Side-chain substitutions in an antibody Fv against a bacterial ASCH domain

The target is a bacterial ASCH domain-containing protein, or possibly one domain of it, with this sequence: MKTAHLVILKRPYLAAILAGSKTVEFRLTKDRRAPFGCVKSGHTLYLKQSSGPVLATATVARVHTEENLTPARIRELKSCYNNEIQGPDTYWAARENANYATLIWLKDIKKIPPRTIQKTDQRPWVVLTEKENFGLL

The site combines a helical patch with neighboring strands and loops. Facing it is an antibody Fv that starts as: VH: EVQLQQSGTVLARPGTSVKMSCKASGYLFDVQDMHWVKQRPGQGLEWIGSIDPKNGKTNYKQKFKGKAKLTAVTSASTAYMEVNSLTNEDSAVYYCTRDKGNGRLDYWGQGTLVTVSA VL: DIQMTQTTSSLSASLGDRVTIGCRASQDISNNLNWYQQKPDGAVRLLIYYASRLQSGVPSRFSGSGSGTHFSLTISNLEQEDIGTYFCHQGDDSPLTFGSGTKLEIK

In silico complex, binder last:
């Protein structure tokens, strides 16, 4: 069974994925944490609107990771990929001191009937297991 | 501006090998896969394989496993393909092309013509 | 392997015409279908990706449609520079595969 993930996205980013303009999901973190090192080609993503329901699934086509980032390298990533990531300048400016990058190419985007789940924590990315899957598996 | 500059025309004898190059500029070479495509005279396009330049991981169409070898040198932003044991069937134009993701081959090199003759 | 079928191997049309080139996949590839143009000198460029998304720098007279197994490329208001061979291509599953191509000539 391939690993699946719960992915929490602000409304504009999830809307861009559903519209097809955002084809790369991108996470920058200060610390080594999910999704860095946790995502592989073929994994399933459940796409949840922040403070809202799960609205879609996607399949991971490719993952690229970097560590030991510099602000200069982050600017290069923006220059090359922001057409696919669809991040506003404020998103990038707020994260110029990140240490870890994960770029995730999405395929097979499928809308699903909205599914409300019980989630009380603030994790923006959850690797799903048989014990913790919010009823999605 | 993205550019993929391929090495020049090769005239080769049967049974030998050829190594051709594809020098990339204008993008982050180590982030994106490089693909190679074969086109025999008067024929369509045939995918050979791909390479992840950062770690050297390759995928090949089955018929090209052992026939083609893809490599990359990230410090030189250059991908290479070596074709061994050349026969007349290897006479073709070979393209390198950048995969922007999910097989979106958005920039292509100009092609390298390989002609195999006795 | 996913077979990509272009039933029309060549097509002749007049300047200003609207032409449509079809492509069929042997299995569901969702929207992961690309269209390429190869000019007579051999230069290849991407026109359409994800079935209907226009590549940057490509004229808006090119459009794509379809999903699943049936796809088409439409060229409206045909221009002399549109001479070449058009290939569909699936990026959904390895090995990546191309259609056999449709050669477009201007009368």
């Amino acid at each position: 069974m391939k690993t699946a993930h719960l992915v929490i996205l602000k409304r504009p980013y999830l809307a861009a994925i559903l519209a097809g303009s955002k084809t790369v999901e991108f996470r920058l973190t200060k610390d080594r944490r999910a999704p860095f090192g946790c995502v592989k080609s073929g994994h399933t993503l459940y796409l949840k609107q922040s403070s809202g329901p799960v609205l879609a699934t996607a399949t991971v086509a490719r993952v690229h990771t970097e560590e030991n980032l510099t602000p200069a390298r982050i600017r290069e990533l923006k220059s090359c990929y922001n057409n696919e990531i669809q991040g506003p300048d404020t998103y990038w400016a707020a994260r110029e001191n990140a240490n870890y990058a994960t770029l995730i190419w999405l395929k097979d985007i499928k809308k699903i009937p909205p599914r409300t789940i019980q989630k009380t924590d603030q994790r923006p990315w959850v690797v799903l297991t048989e014990k913790e899957n919010f009823g999605l598996l | 501006e993205v550019q993929l500059q391929q090495s020049g025309t090769v005239l080769a004898r049967p049974g030998t090998s050829v190594k051709m190059s594809c020098k990339a500029s204008g993008y982050l070479f180590d982030v994106q896969d490089m693909h190679w495509v074969k086109q025999r005279p008067g024929q369509g396009l045939e995918w050979i394989g791909s390479i992840d330049p950062k770690n050297g991981k390759t995928n090949y169409k089955q018929k090209f496993k052992g026939k083609a070898k893809l490599t990359a040198v990230t410090s030189a932003s250059t991908a290479y393909m070596e074709v061994n044991s050349l026969t007349n069937e290897d006479s073709a134009v070979y393209y390198c092309t950048r995969d922007k993701g999910n097989g979106r081959l958005d920039y292509w090199g100009q092609g390298t013509l390989v002609t195999v003759s006795a | 392997d996913i077979q990509m079928t272009q039933t029309t191997s060549s097509l002749s049309a007049s300047l200003g015409d609207r032409v449509t080139i079809g492509c069929r996949a042997s299995q569901d590839i969702s929207n992961n279908l690309n269209w390429y143009q190869q000019k007579p000198d051999g230069a290849v460029r991407l026109l359409i990706y994800y079935a209907s998304r226009l590549q940057s720098g490509v004229p808006s007279r090119f459009s794509g449609s379809g999903s699943g197994t049936h796809f088409s490329l439409t060229i409206s208001n045909l221009e002399q520079e549109d001479i070449g061979t058009y290939f569909c291509h699936q990026g959904d599953d390895s090995p990546l595969t191309f259609g056999s191509g449709t050669k477009l000539e201007i009368k």

The target's helices supply R73, L77, C80, Y81 and E84, and its strands supply R62, H64, T65 and W105. Binder residues are labeled VH or VL, and numbering is sequential along each chain. All structures and changes in binding come from computation on predicted interfaces, not from measurement. Each mutant is compared with its parent, the best design up to that point.

The first mutant is VL D92E, at an aspartate close to the target's D108. As a result, predicted affinity is neither appreciably gained nor lost, and the parent stays. Glutamate also lies near D108, so any repulsion between like charges presumably remains.

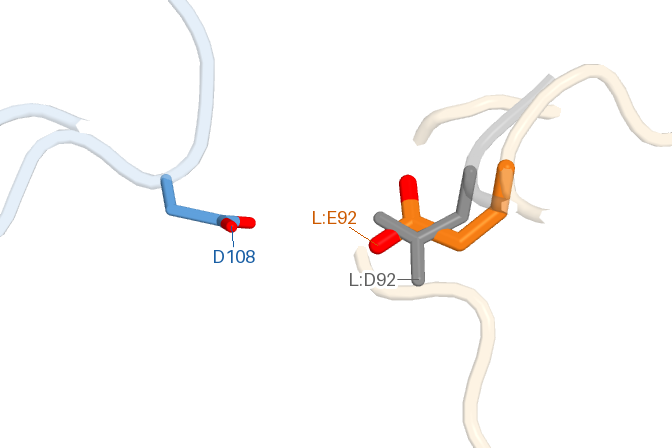
VL D92E beside target D108, with the old side chain gray, the new one orange and the target blue. The close-ups each come from a single predicted structure, whose polar contacts are dashed; only those that persist from model to model count as bonds in the text.

In VH K100M + VL Y50R, the original CDR-H3 lysine forms a salt bridge with E84, lies against Y81 and hydrogen-bonds to the C80 backbone, while the tyrosine rests on T23. Once both substitutions are made, the modelled interaction is strengthened, and this mutant becomes the parent. Methionine lies against Y81 and E84 and keeps a backbone hydrogen bond to W105, while arginine only grazes G20 and T23. These contacts do not explain the gain, and neither substitution can be credited alone.

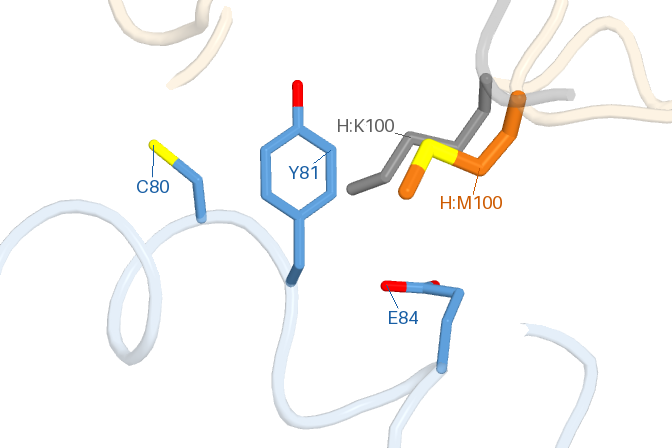
VH K100M with target C80, Y81 and E84.

VH L28A + VH R104K alters a leucine nestled against R73 and Y81 and an arginine paired with E84. This combination is a heavy loser in predicted binding and is dropped. No reliable bound arrangement emerges. Alanine may cover too little of the helix, or lysine may replace arginine poorly despite its charge.

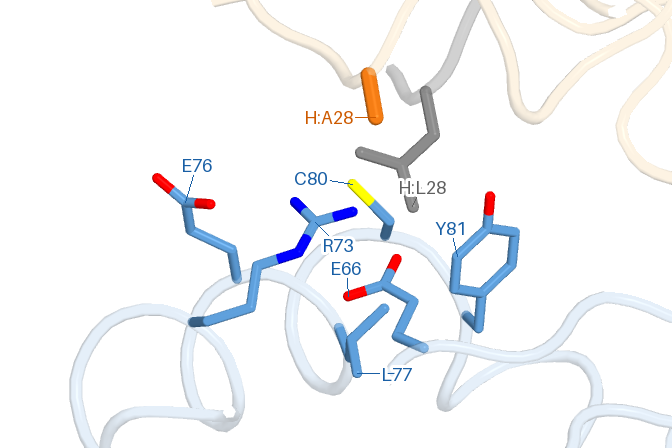
VH L28A with target R73, E76, L77, C80 and Y81.

VH D52Y + VL R53G replaces an aspartate salt-bridged to R62 and an arginine that touches S21 and hydrogen-bonds to the A19 backbone. With these substitutions, the complex is expected to form far less readily, so the parent is kept. The mutant cannot be placed with confidence, and the loss of either polar contact could be responsible.

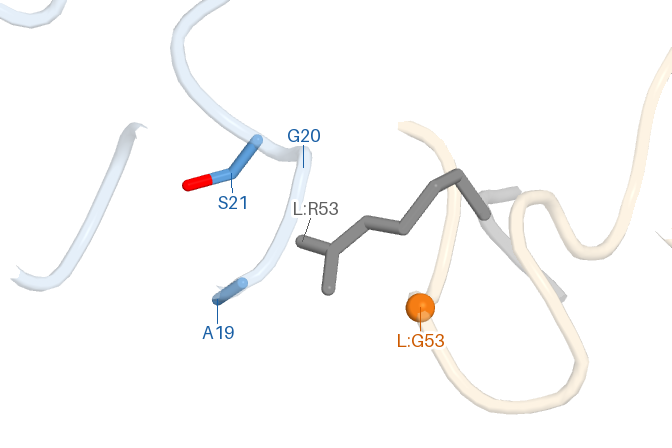
VL R53G with target A19, G20 and S21.

VH Y27T + VH D33R changes two CDR-H1 residues, a tyrosine that brushes C80 and another aspartate paired with R62. Computed binding deteriorates sharply, and neither is retained. The bound geometry is uncertain, but an arginine facing R62 would plausibly be repelled. The tyrosine's loss may also contribute.

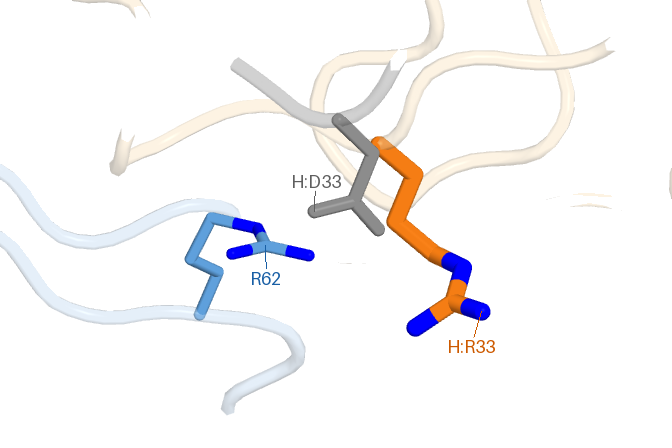
VH D33R with target R62.

In VH M100T + VH N102D, the outgoing methionine contacts Y81 and E84, and the asparagine hydrogen-bonds to the L106 backbone. The result is little gain or loss of predicted affinity, and the parent stands. Threonine keeps only the backbone bond to W105, and aspartate skims A61, W105 and L106. Elsewhere, the VH R104 salt bridge is lost, but VH L28 reaches C80 and VH K54 bonds to the T65 backbone, perhaps in compensation.

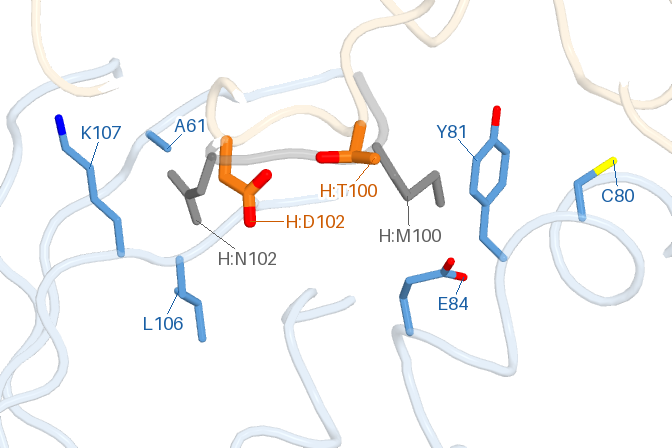
VH M100T + VH N102D with target A61, Y81, E84 and L106.

VH R104N changes only the CDR-H3 arginine that pairs with E84. Once it is made, the modelled interaction is severely undermined, and arginine stays. No dependable complex is predicted. Short, neutral asparagine cannot form the salt bridge, although the previous mutant tolerated losing that bridge, so arginine may also support the loop's shape or the local charge balance.

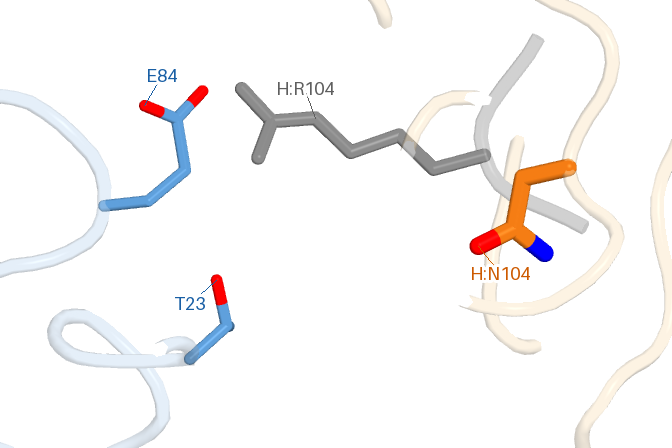
VH R104N with target T23 and E84.

VH Q32Y + VL R53T replaces a glutamine hydrogen-bonded to Y81 and the arginine beside A19 and S21. The pair loses by a wide margin in predicted binding and is set aside. Its contacts cannot be assigned reliably. A tyrosine ring might crowd Y81, or threonine might fall short of the A19 backbone.

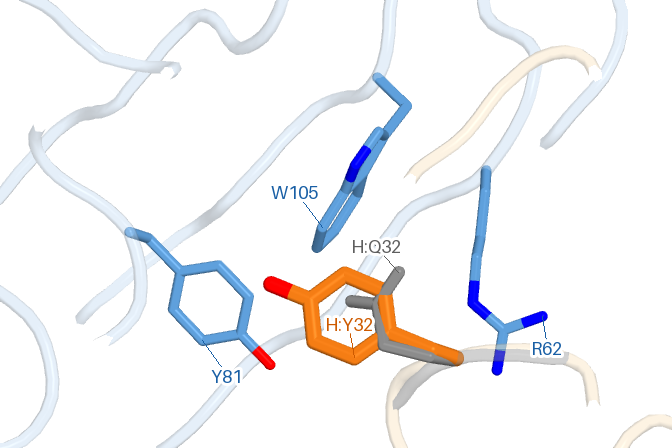
VH Q32Y, overlaid on the parent's pose, with target R62, Y81 and W105.

VH D33L removes one of the two aspartates salt-bridged to R62. With this substitution, the complex is expected to form far more readily, and the mutant becomes the parent. Leucine lies against R62, and VH L28 gains contact with L77 and C80, although VH D30 now sits near the like-charged E66. An arginine offers nonpolar surface as well as charge. With VH D52 already available as a counterion, covering that surface may be worth more than burying a second carboxylate.

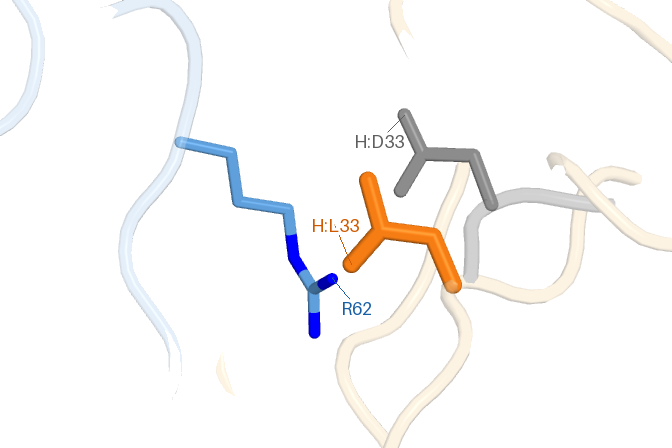
VH D33L with target R62.

VH L33P + VH R104M exchanges that leucine on R62 together with the arginine paired with E84. Predicted binding deteriorates greatly, and the parent is unchanged. Proline still touches R62, but methionine makes no lasting target contact, and new hydrogen bonds from VL to K107 and D108 do not make up the difference. The lost charge, proline's constraint on the backbone, or both may be at fault.

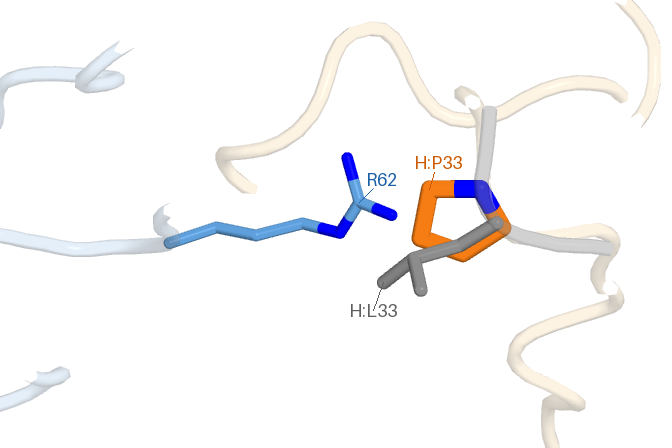
VH L33P with target R62.

VH K54R alters a CDR-H2 lysine that leans on H64 and hydrogen-bonds to the T65 backbone. As a result, computed affinity drops, and lysine is retained. Arginine trades those contacts for a hydrogen bond to H64, while VH L28 leaves L77 and VH D30 parts from R73. The broader guanidinium group seems to shift the fit of neighboring CDR-H1.

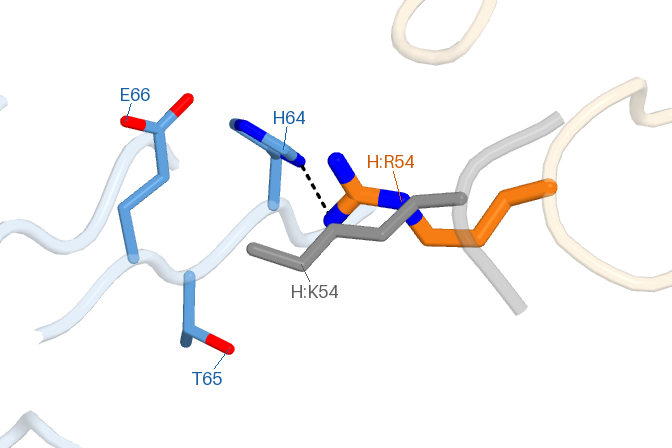
VH K54R with target H64, T65 and E66.

VH G101A adds a methyl group to a CDR-H3 glycine that scarcely meets W105. Once it is added, the predicted interaction is badly undermined, so glycine remains. Alanine and VH V31 now both press on W105, but VH D30 loses its bridge to R73 and VL S30 its hydrogen bond to D108. Glycine may permit a close approach or loop conformation that matters more than extra local packing.

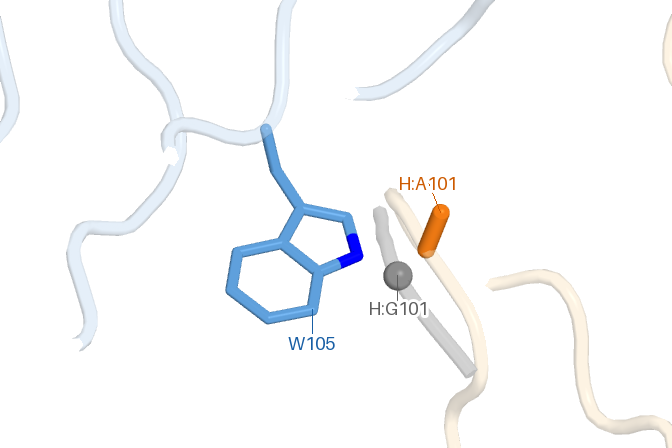
VH G101A with target W105.

VH D30R reverses the charge of an aspartate that pairs with R73 but also lies near E66. It is a loser in modelled binding and is not kept. Arginine makes only glancing contact with R62 and H64, and contacts elsewhere with L77, T65 and D108 disappear. Attraction to R73 apparently outweighs the aspartate's unfavorable neighbor.

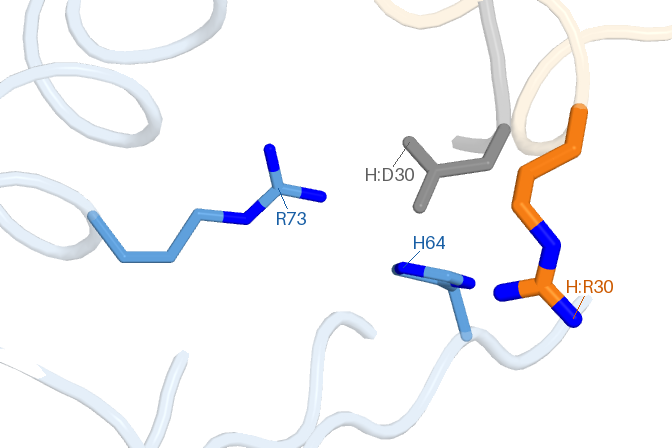
VH D30R with target H64 and R73.

In VH Q32D + VH M100K, both outgoing residues touch Y81, the glutamine also hydrogen-bonding to it and the methionine also contacting E84. With both substitutions, the complex is predicted to form more readily, giving a new parent. Aspartate preserves the Y81 contacts, while lysine lies along Y81 and regains its E84 salt bridge and its bond to the C80 backbone. These polar contacts may explain the gain, but the two substitutions are not tested separately.

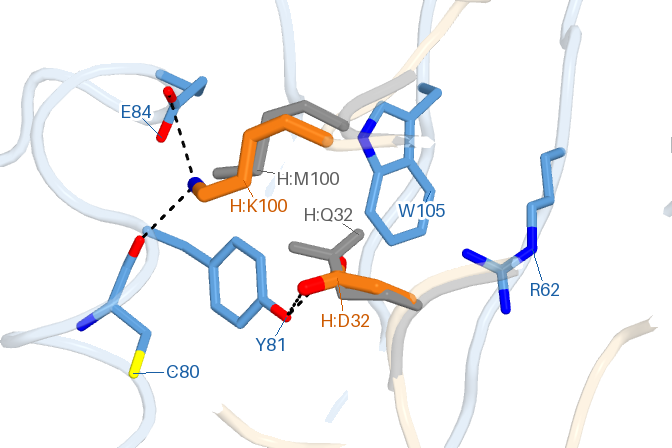
VH Q32D + VH M100K with target R62, C80, Y81, E84 and W105.

VH L33W puts a large aromatic ring in place of the leucine against R62. For this mutant, computed binding deteriorates steeply, and leucine stays. Tryptophan still contacts R62, and VL R53 gains contact with G20, so the contacts offer no clear explanation. The ring may be too bulky to fit comfortably.

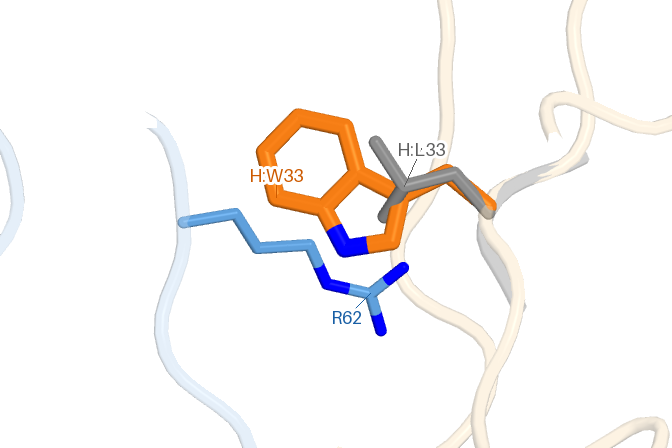
VH L33W with target R62.

VH V31N + VH K100F replaces a valine that sits against H64 and Y81 and bonds through its backbone to R62, along with the lysine engaging C80, Y81, E84 and W105. As a result, much predicted affinity is lost, and the parent is kept. No trustworthy placement is found. Asparagine may be too polar for the valine's niche, and phenylalanine may be too broad for the lysine's.

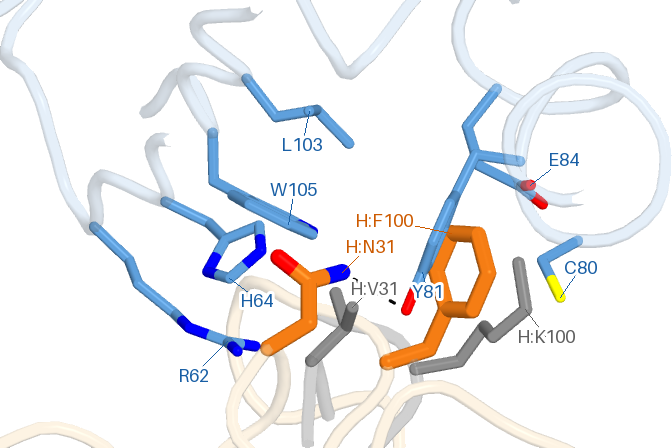
VH V31N + VH K100F with target R62, H64, C80, Y81, E84 and W105.

VH V31Y + VH D32K changes the same valine and the adjacent aspartate bonded to Y81. Once both are made, the modelled interaction is greatly weakened, and the mutant is discarded. Its position on the target is unresolved. Crowding by tyrosine and repulsion between lysine and R62 are both plausible causes.

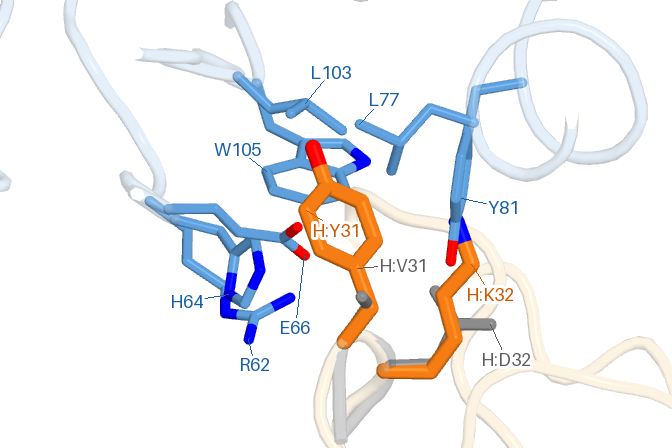
VH V31Y + VH D32K, overlaid on the parent's pose, with target R62, H64, Y81 and W105.

The best design overall carries VH Q32D + VH D33L + VL Y50R, with VH K100 restored. Its interface is modelled with confidence, and it is predicted to bind far better than the starting Fv. Its sequence is: VH: EVQLQQSGTVLARPGTSVKMSCKASGYLFDVDLMHWVKQRPGQGLEWIGSIDPKNGKTNYKQKFKGKAKLTAVTSASTAYMEVNSLTNEDSAVYYCTRDKGNGRLDYWGQGTLVTVSA VL: DIQMTQTTSSLSASLGDRVTIGCRASQDISNNLNWYQQKPDGAVRLLIYRASRLQSGVPSRFSGSGSGTHFSLTISNLEQEDIGTYFCHQGDDSPLTFGSGTKLEIK

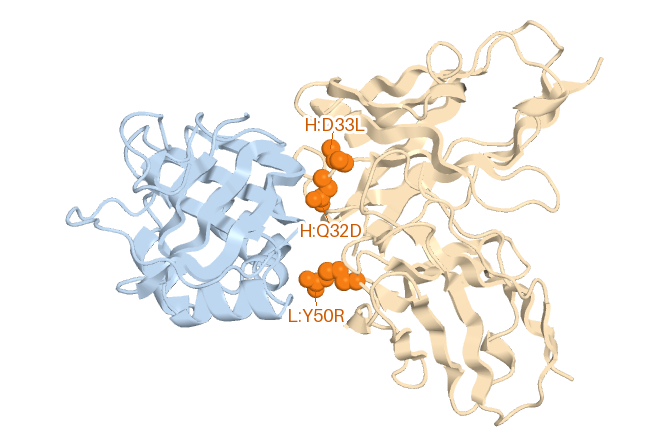
The final complex, with the target pale blue, the binder pale orange and side chains that differ from the start as orange spheres.

The predictions favor a binder that surrounds the target's R62 and Y81 with closely fitting VH side chains. At R62 they favor an acid at VH 52 beside a medium-sized aliphatic residue at VH 33, where leucine gives the only gain traced to a single substitution. Around Y81, the favored design has compact valine at VH 31 and a small hydrogen-bonding residue at VH 32, with VH L28 covering the adjoining helix surface. Complementary charges border this core, with VH K100 and VH R104 facing E84 and VH D30 facing R73. VH K54 holds the T65 backbone, while VL R50 and VL R53 reach the backbone of G20 and A19.

Single substitutions argue against tryptophan at VH 33, even a methyl group at VH 101, asparagine at VH 104, and arginine at VH 30 or VH 54. Paired substitutions warn, less directly, against large rings at VH 31, VH 32, VH 52 or VH 100, and against positive charge at VH 32 or VH 33. On this site, predicted binding appears to depend more on matching each side chain's size and charge to its surroundings than on adding contacts.